# Mutating an antibody Fv against molybdopterin synthase sulfur carrier subunit

The target is the molybdopterin synthase sulfur carrier subunit from Bacteroidota: MKVKVLYFGVTADITGKENEFIADVKDLKALTEILTSLYPGLRNANYRFAVNLKLIDDVNILSLKEDDEVALLPPFAGG

The starting Fv, numbered sequentially along each chain: VH: QVQLVQSGAEVKKPGSSVKVSCKASGGIFRNYIYSWVRQAPGQGLEWMGWIFLLVDKTHYAQKFQGRVTITADESTSTAYMELSSLRSEDTAVYYCARIDDDSAYWGQGTLVTVSS VL: DIQMTQSPSSLSASVGDRVTITCRASQGVYSVLNWYQQKPGKAPKLLIYDATSLQSGVPSRFSGSGSGTDFTLTISSLQPEDFATYYCQQLGKDSYTFGQGTKVEIK

Here is the predicted structure of the unmutated complex.
């Protein structure tokens, strides 16, 4: 099972990528742990998750399925 | 206890390849990122790349892209680094390392000598 | 790949001196910066992680400071066992670049 992870702004700067596939990930909590292991700079970065264009409020409870798209969105300057 | 044990010293001719092994203990092997770092005589530390078997990913320093291949075998808990097209400048001690958020574990180092 | 520049490349000091070593990154590294001590013939030893956090078992005379691109390792009162080479390493970006090292020698 794999998901596509998309990076924007500060998260693209940290990872050096616009996107990548991550295999063997069952939920957003596990994905967060994998990404912060791969890219330790994410521990200190401010961002939110969106899964299939829907912003996520609670990272700890969302299951992922095959081919989900997970975006790491930096804070919006709207305000 | 975390331990990283590397293969022994090697002498190679220019143009050949070397493959260094690093056997890890202490933890579930695939759950950690393993780096390779080299140090030429009298020189500084130079990061070469890492492997994260859990998600089947590798990343290489730009300097070594195209010459280095990092692999791992979960069944033996062993990481490997292969450096091809060896030159005399590749003479160095090669370390494997597991660098976690708050700790670092290093192998004993493997001397690779490239001589004509 | 990010460039990490240490200053000075070497220094001579006496036991009891305050020693400072700086490390500058070519780009921000989000404070994910380690400091290592290395003695001849041995693997590096982690002293400081995340720029300021002291590794377990490391004497309190070692401290780290800085953020963004500029980081400092300080030894408040140099001891005989502290004569070694020191390296910074950033892990805040996609490669784990080391500085070139700073050799601390006895005066």
């Amino acid at each position: 099972m794999k998901v596509k992870v998309l990076y924007f702004g500060v998260t693209a700067d940290i990872t050096g990528k616009e996107n990548e596939f991550i295999a063997d990930v069952k939920d957003l909590k596990a994905l967060t742990e994998i990404l912060t292991s791969l890219y330790p700079g994410l521990r200190n970065a401010n961002y939110r998750f969106a899964v299939n264009l829907k912003l996520i409020d609670d990272v700890n409870i969302l299951s992922l399925k095959e081919d989900d798209e997970v975006a790491l969105l930096p804070p919006f300057a709207g305000g | 206890q975390v331990q990283l044990v590397q293969s022994g010293a090697e002498v190679k001719k220019p143009g050949s390849s070397v493959k260094v092994s690093c056997k890890a203990s202490g933890g579930i092997f695939r759950n950690y990122i393993y780096s390779w770092v080299r140090q030429a005589p009298g020189q500084g530390l130079e990061w070469m790349g890492w492997i994260f078997l859990l998600v089947d990913k590798t990343h290489y320093a730009q300097k070594f892209q195209g010459r280095v291949t990092i692999t791992a075998d979960e069944s033996t808990s062993t990481a490997y680094m292969e450096l091809s097209s060896l030159r005399s400048e590749d003479t160095a001690v090669y370390y494997c390392a597991r660098i976690d958020d708050d700790s670092a574990y290093w192998g004993q180092g493997t001397l690779v000598t490239v001589s004509s | 790949d990010i460039q990490m520049t240490q200053s000075p490349s070497s220094l001579s000091a006496s036991v009891g001196d305050r020693v400072t070593i700086t490390c500058r990154a070519s780009q921000g590294v989000y404070s994910v910066l380690n400091w290592y001590q290395q003695k001849p013939g041995k693997a590096p030893k982690l002293l400081i992680y995340d720029a300021t956090s002291l590794q377990s078992g490391v004497p309190s005379r070692f401290s780290g400071s800085g953020s963004g691109t500029d980081f400092t390792l300080t030894i408040s009162s140099l001891q005989p066992e502290d004569f070694a080479t020191y390296y910074c390493q950033q892990l805040g970006k996609d490669s784990y670049t080391f500085g070139q090292g700073t050799k601390v020698e006895i005066k």

All structures and outcomes here are computational predictions, not measurements.

## Heavy-chain D101->E; light-chain G92->L, Y96->Q

Q: Is predicted binding lower or higher after these mutations?

A: Much lower. Heavy-chain D101 originally forms a salt bridge with target R43, while light-chain G92 and Y96 only graze the target. The mutant cannot be placed reliably, so the cause is unclear. The starting design remains the reference, on which mutants are built and which only an improvement replaces.

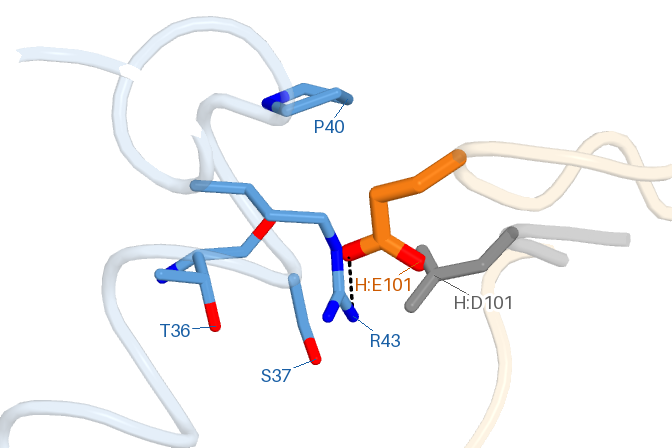
Heavy-chain D101->E (old side chain gray, new orange) is shown with target T36, S37, P40 and R43 (blue). Each close-up shows one of several predicted models, with close polar atoms joined by dashes; the text goes by what most predictions agree on, which may be fewer bonds.

## Light-chain G92->D, Y96->G

Q: Does this pair improve binding to the target?

A: No, predicted binding worsens. Light-chain G92 lies near target I14 and G41, and light-chain Y96 near target S37, L38 and P40. The new pose is uncertain, but adding charge and removing a ring may suit this largely nonpolar patch poorly.

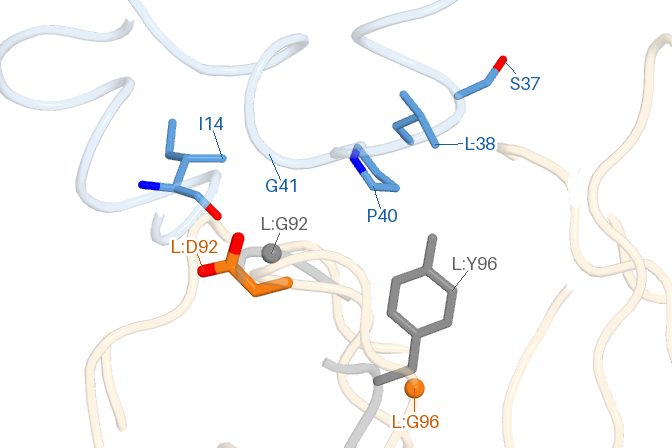
Light-chain G92->D and Y96->G appear with target I14, L38, P40 and G41.

## Heavy-chain K57->Q; light-chain G92->Y

Q: Are glutamine and tyrosine worth trying here?

A: Probably not; binding is predicted to fall sharply. Glutamine cannot keep heavy-chain K57's salt bridge with target E20, and tyrosine might crowd target I14 and G41. No dependable pose tests either explanation.

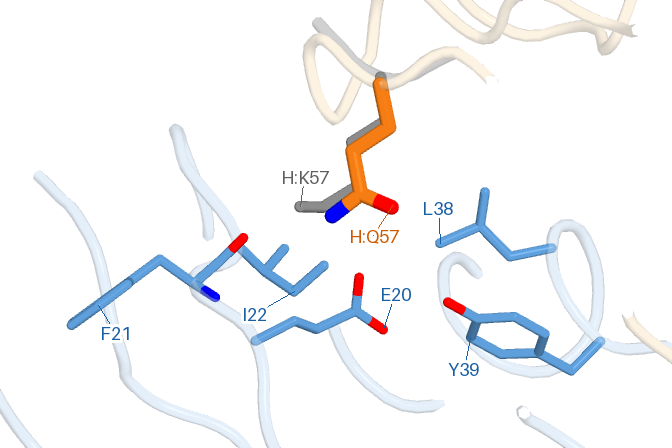
Heavy-chain K57->Q is laid onto the reference pose near target E20, I22 and L38.

## Light-chain T52->S, G92->Y, K93->Y

Q: Is predicted binding lower or higher with this serine and two tyrosines?

A: Lower. Light-chain T52 has no stable target contact, but light-chain K93 rests against target I14 and pairs with target D13. Losing that charge pair could contribute, though the new geometry is unresolved.

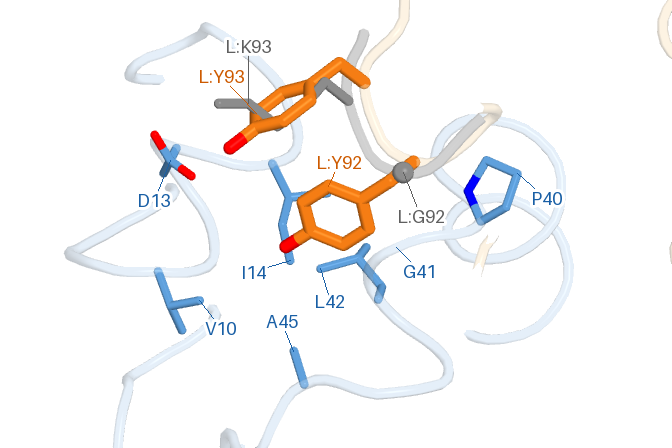
Light-chain G92->Y and K93->Y are laid onto the reference pose near target D13, I14 and G41.

## Heavy-chain I33->T, F52->Q; light-chain V32->D

Q: Do these more polar residues improve binding?

A: No, modelled binding is far worse. Heavy-chain I33 and F52 together cover target S37 and L38, while light-chain V32 meets target P40. Polar replacements plausibly weaken this packing, although the mutant has no trustworthy pose.

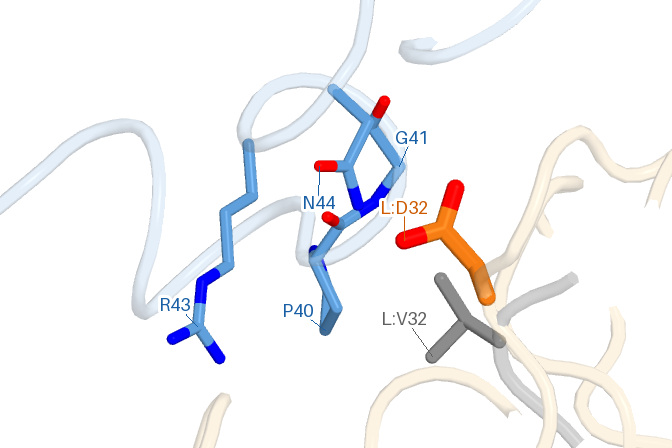
Light-chain V32->D appears with target P40, G41, R43 and N44.

## Heavy-chain F52->T; light-chain D94->E

Q: Is this pair worth making?

A: Probably not; a large drop is predicted. Light-chain D94 only brushes target I14 and T15, and glutamate keeps its charge. Removing the heavy-chain ring from target S37 and L38 seems the likelier cause, but the new contacts are unknown.

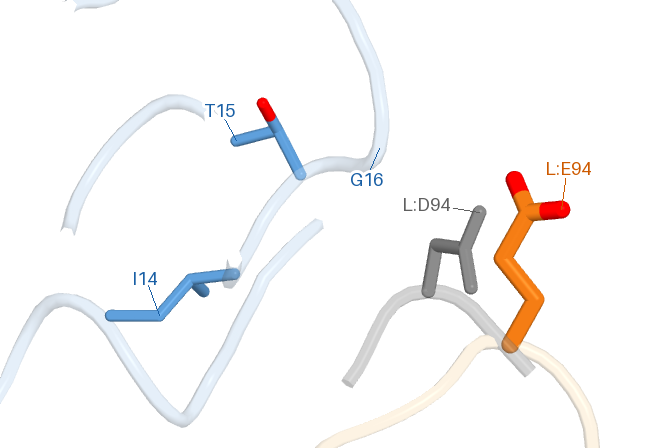
Light-chain D94->E appears with target I14, T15 and G16.

## Heavy-chain I33->A; light-chain D94->K

Q: Is predicted binding lower or higher after this truncation and charge reversal?

A: Much lower. Alanine offers target S37 less surface than heavy-chain I33 does, and the light-chain charge flips beside target I14 and T15. Either could matter, and the mutant's placement is uncertain.

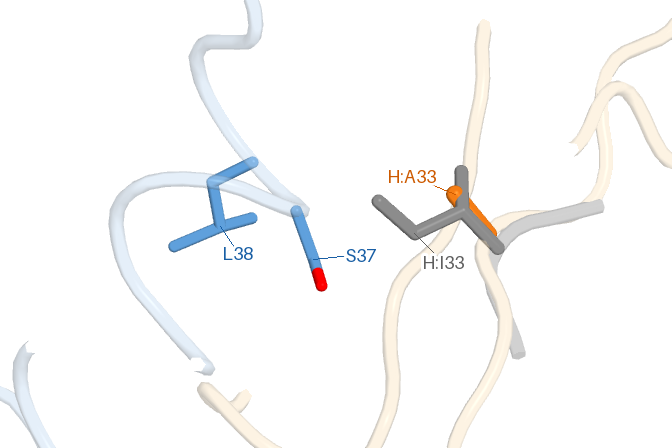
Heavy-chain I33->A is laid onto the reference pose near target S37 and L38.

## Light-chain V32->Y, G92->Y

Q: Do two added tyrosines improve binding?

A: No, binding is expected to weaken. Light-chain V32 sits against target P40, with light-chain G92 beside target G41. Two rings may overfill that space, though no reliable structure confirms it.

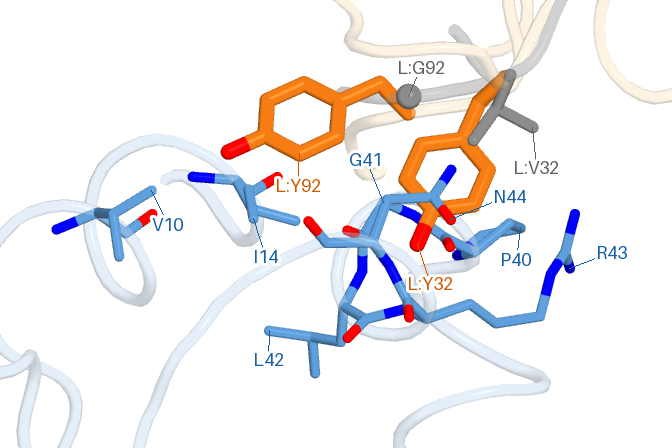
Light-chain V32->Y and G92->Y are laid onto the reference pose near target I14, P40 and G41.

## Heavy-chain K57->E; light-chain Y30->K

Q: Are these charge changes worth it?

A: Probably not; predicted binding falls. Light-chain Y30 covers target V10 and I14, with hydrogen bonds to target D13 and N44. The new pose is unclear, but lysine probably replaces that ring poorly, and heavy-chain E57 could repel target E20.

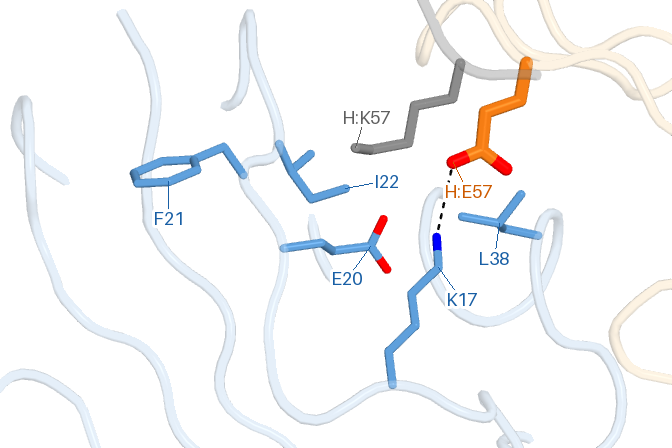
Heavy-chain K57->E appears with target K17, E20 and I22.

## Heavy-chain K57->P; light-chain G92->M, D94->G

Q: Is predicted binding lower or higher after these mutations?

A: Much higher, and this mutant becomes the reference. Light-chain M92 now packs against target I14, where a flexible, nonpolar side chain plausibly fits well. Light-chain G94 skims target T15 and Y39. Heavy-chain P57 gives up the salt bridge with target E20 and makes no lasting contact.

The pose also shifts. Heavy-chain R30 gains a salt bridge with target D24, heavy-chain L54 gains a backbone hydrogen bond with target A23, and heavy-chain F52 trades target S37 for I34. Light-chain Y30 and D50 lose their bonds to target N44 and R43, respectively. No single mutation can take the credit.

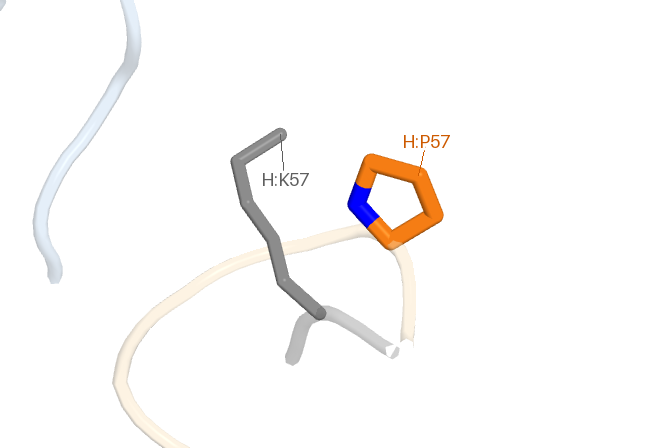
Heavy-chain K57->P is shown with the earlier binder laid onto the mutant's pose and no target residue close enough to draw.

## Heavy-chain I33->T; light-chain K93->Y

Q: Does this pair improve binding?

A: No, predicted binding drops steeply. Heavy-chain I33 contacts target S37 and L38, and light-chain K93 lies along target D13 through G16, forming a salt bridge with that aspartate. Lost nonpolar surface and lost charge are both candidates, with the new pose unresolved.

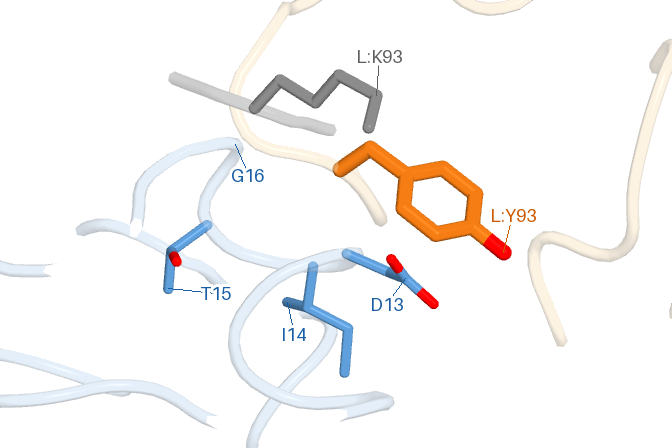
Light-chain K93->Y appears with target D13 through G16.

## Heavy-chain L54->W; light-chain K93->Q

Q: Are tryptophan and glutamine worth trying here?

A: Probably, yes. A gain is predicted, making this the reference. Light-chain Q93 loses the salt bridge but keeps hydrogen bonds to the backbone of target D13 and I14, suggesting that the charge is dispensable. Heavy-chain W54 touches target A23, D24 and I34, as leucine does, and light-chain V32 loses contact with target G41. These contacts do not explain the gain.

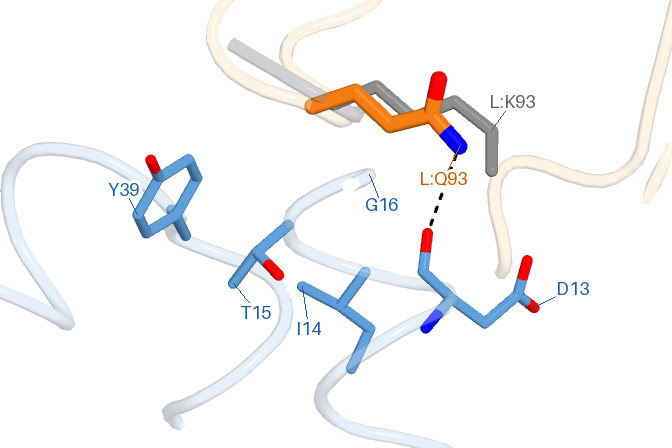
Light-chain K93->Q appears with target D13 through G16 and Y39.

## Heavy-chain I99->L; light-chain Q93->K

Q: Is predicted binding lower or higher with this leucine and the restored lysine?

A: Much lower. Yet light-chain K93 and D50 regain salt bridges with target D13 and R43, respectively, and heavy-chain W54 reaches target V25. Neither residue at heavy-chain 99 touches the target consistently. The loss is unexplained, a reminder that more contacts need not mean a better design.

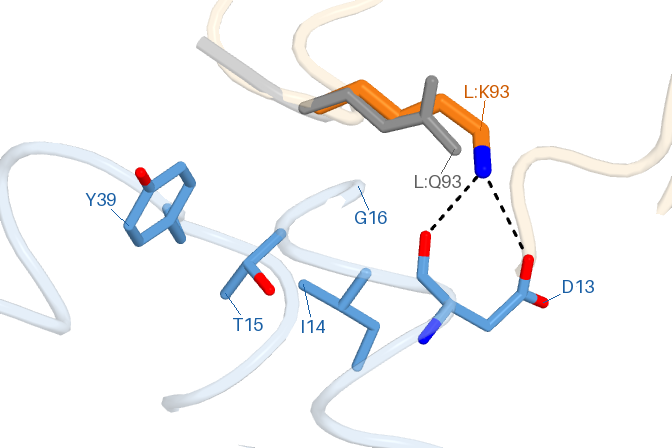
Light-chain Q93->K appears with target D13 through G16 and Y39.

## Heavy-chain W54->L; light-chain M92->S

Q: Do these smaller residues improve binding?

A: No, computed binding is far worse. The mutant has no clear pose, but leucine at heavy-chain 54 has already matched tryptophan's contacts. Suspicion therefore falls on serine, probably too short and polar to replace light-chain M92 against target I14.

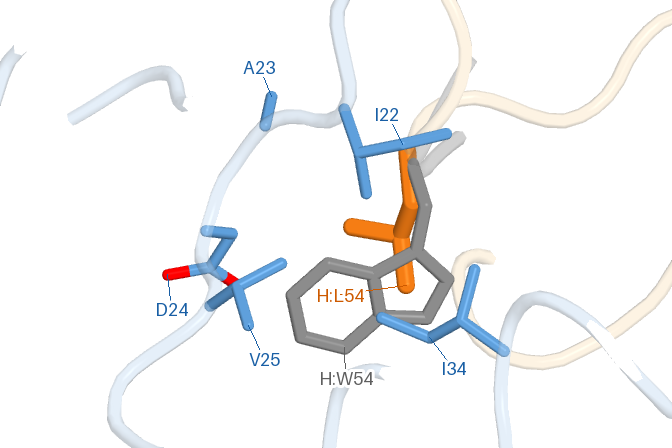
Heavy-chain W54->L appears with target A23, D24 and I34.

## Heavy-chain W54->I; light-chain M92->Y, Q93->Y

Q: Is this combination worth making?

A: Probably not; a large loss is predicted. Tyrosines may disturb the light-chain fit along target D13 through G16, and isoleucine may sit differently against target I34. With the pose uncertain, these remain guesses.

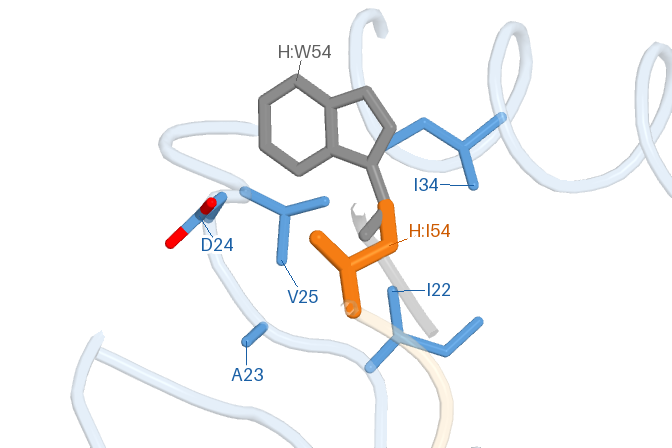
Heavy-chain W54->I appears with target A23, D24 and I34.

## Light-chain M92->A, Q93->K, G94->D

Q: Is predicted binding lower or higher after these neighboring mutations?

A: Much lower. The loop nearly returns to its starting sequence and the mutant cannot be positioned confidently. Alanine probably loses methionine's packing against target I14, while the restored lysine and aspartate may also contribute.

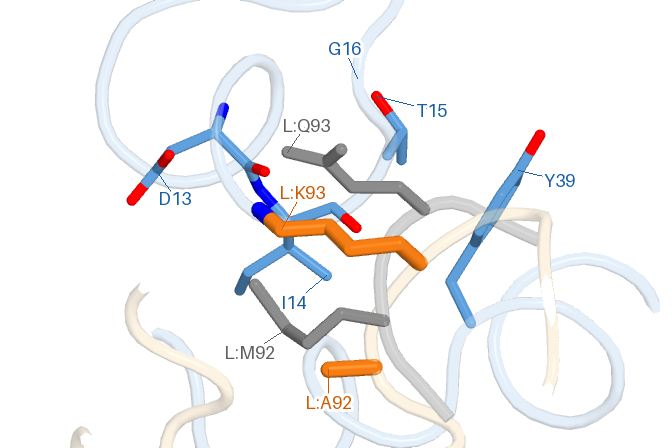
Light-chain Q93->K and M92->A are laid onto the reference pose near target D13 through G16.

## Heavy-chain W54->L, D100->S

Q: Does this pair improve binding?

A: Yes, predicted binding improves, and both mutations are kept. Heavy-chain L54 retains its backbone bond to target A23 and contact with target I34, but no longer packs against target A23 and D24. Heavy-chain S100 grazes target S37, whereas aspartate has no stable contact.

Nearby, heavy-chain D101 gains packing against target T36 and P40, and heavy-chain D102 gains a salt bridge with target R43. Removing one of three consecutive negative charges may let this loop settle closer, though serine is never tested alone.

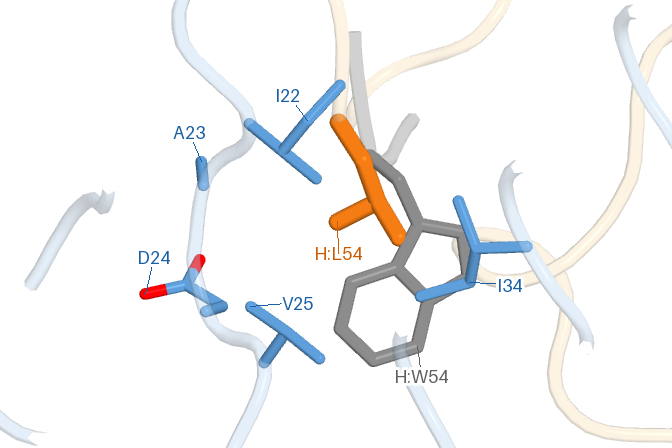
Heavy-chain W54->L appears with target A23, D24 and I34.

## What the target wants from a binder

The best design carries heavy-chain K57->P and D100->S with light-chain G92->M, K93->Q and D94->G, and is predicted to bind far better than the start.

Its sequence: VH: QVQLVQSGAEVKKPGSSVKVSCKASGGIFRNYIYSWVRQAPGQGLEWMGWIFLLVDPTHYAQKFQGRVTITADESTSTAYMELSSLRSEDTAVYYCARISDDSAYWGQGTLVTVSS VL: DIQMTQSPSSLSASVGDRVTITCRASQGVYSVLNWYQQKPGKAPKLLIYDATSLQSGVPSRFSGSGSGTDFTLTISSLQPEDFATYYCQQLMQGSYTFGQGTKVEIK

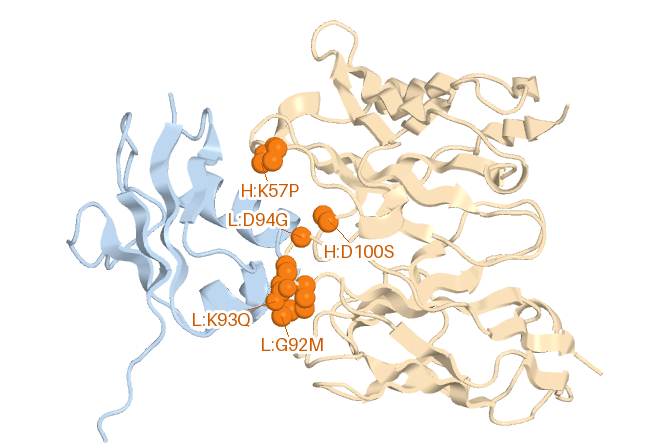
The final complex shows the target in pale blue, the binder in pale orange and the mutated side chains as orange spheres.

The predictions favor a nonpolar core: heavy-chain I33, W50, F52 and L54 over target I34, S37 and L38, and light-chain V32 and L91 against target P40. Heavy-chain 54 also accepts tryptophan. Around target D13 and I14, they favor an aromatic ring at light-chain 30, flexible methionine at 92 and neutral, hydrogen-bonding glutamine at 93, followed by glycine. Complementary charges flank the core, with heavy-chain R30 meeting target D24, and heavy-chain D101 and D102 meeting target R43.

They disfavor smaller or polar residues at heavy-chain 33 and 52, tyrosine at light-chain 92 or 93, and shortening light-chain M92. Because every mutant combines mutations, these preferences are inferences.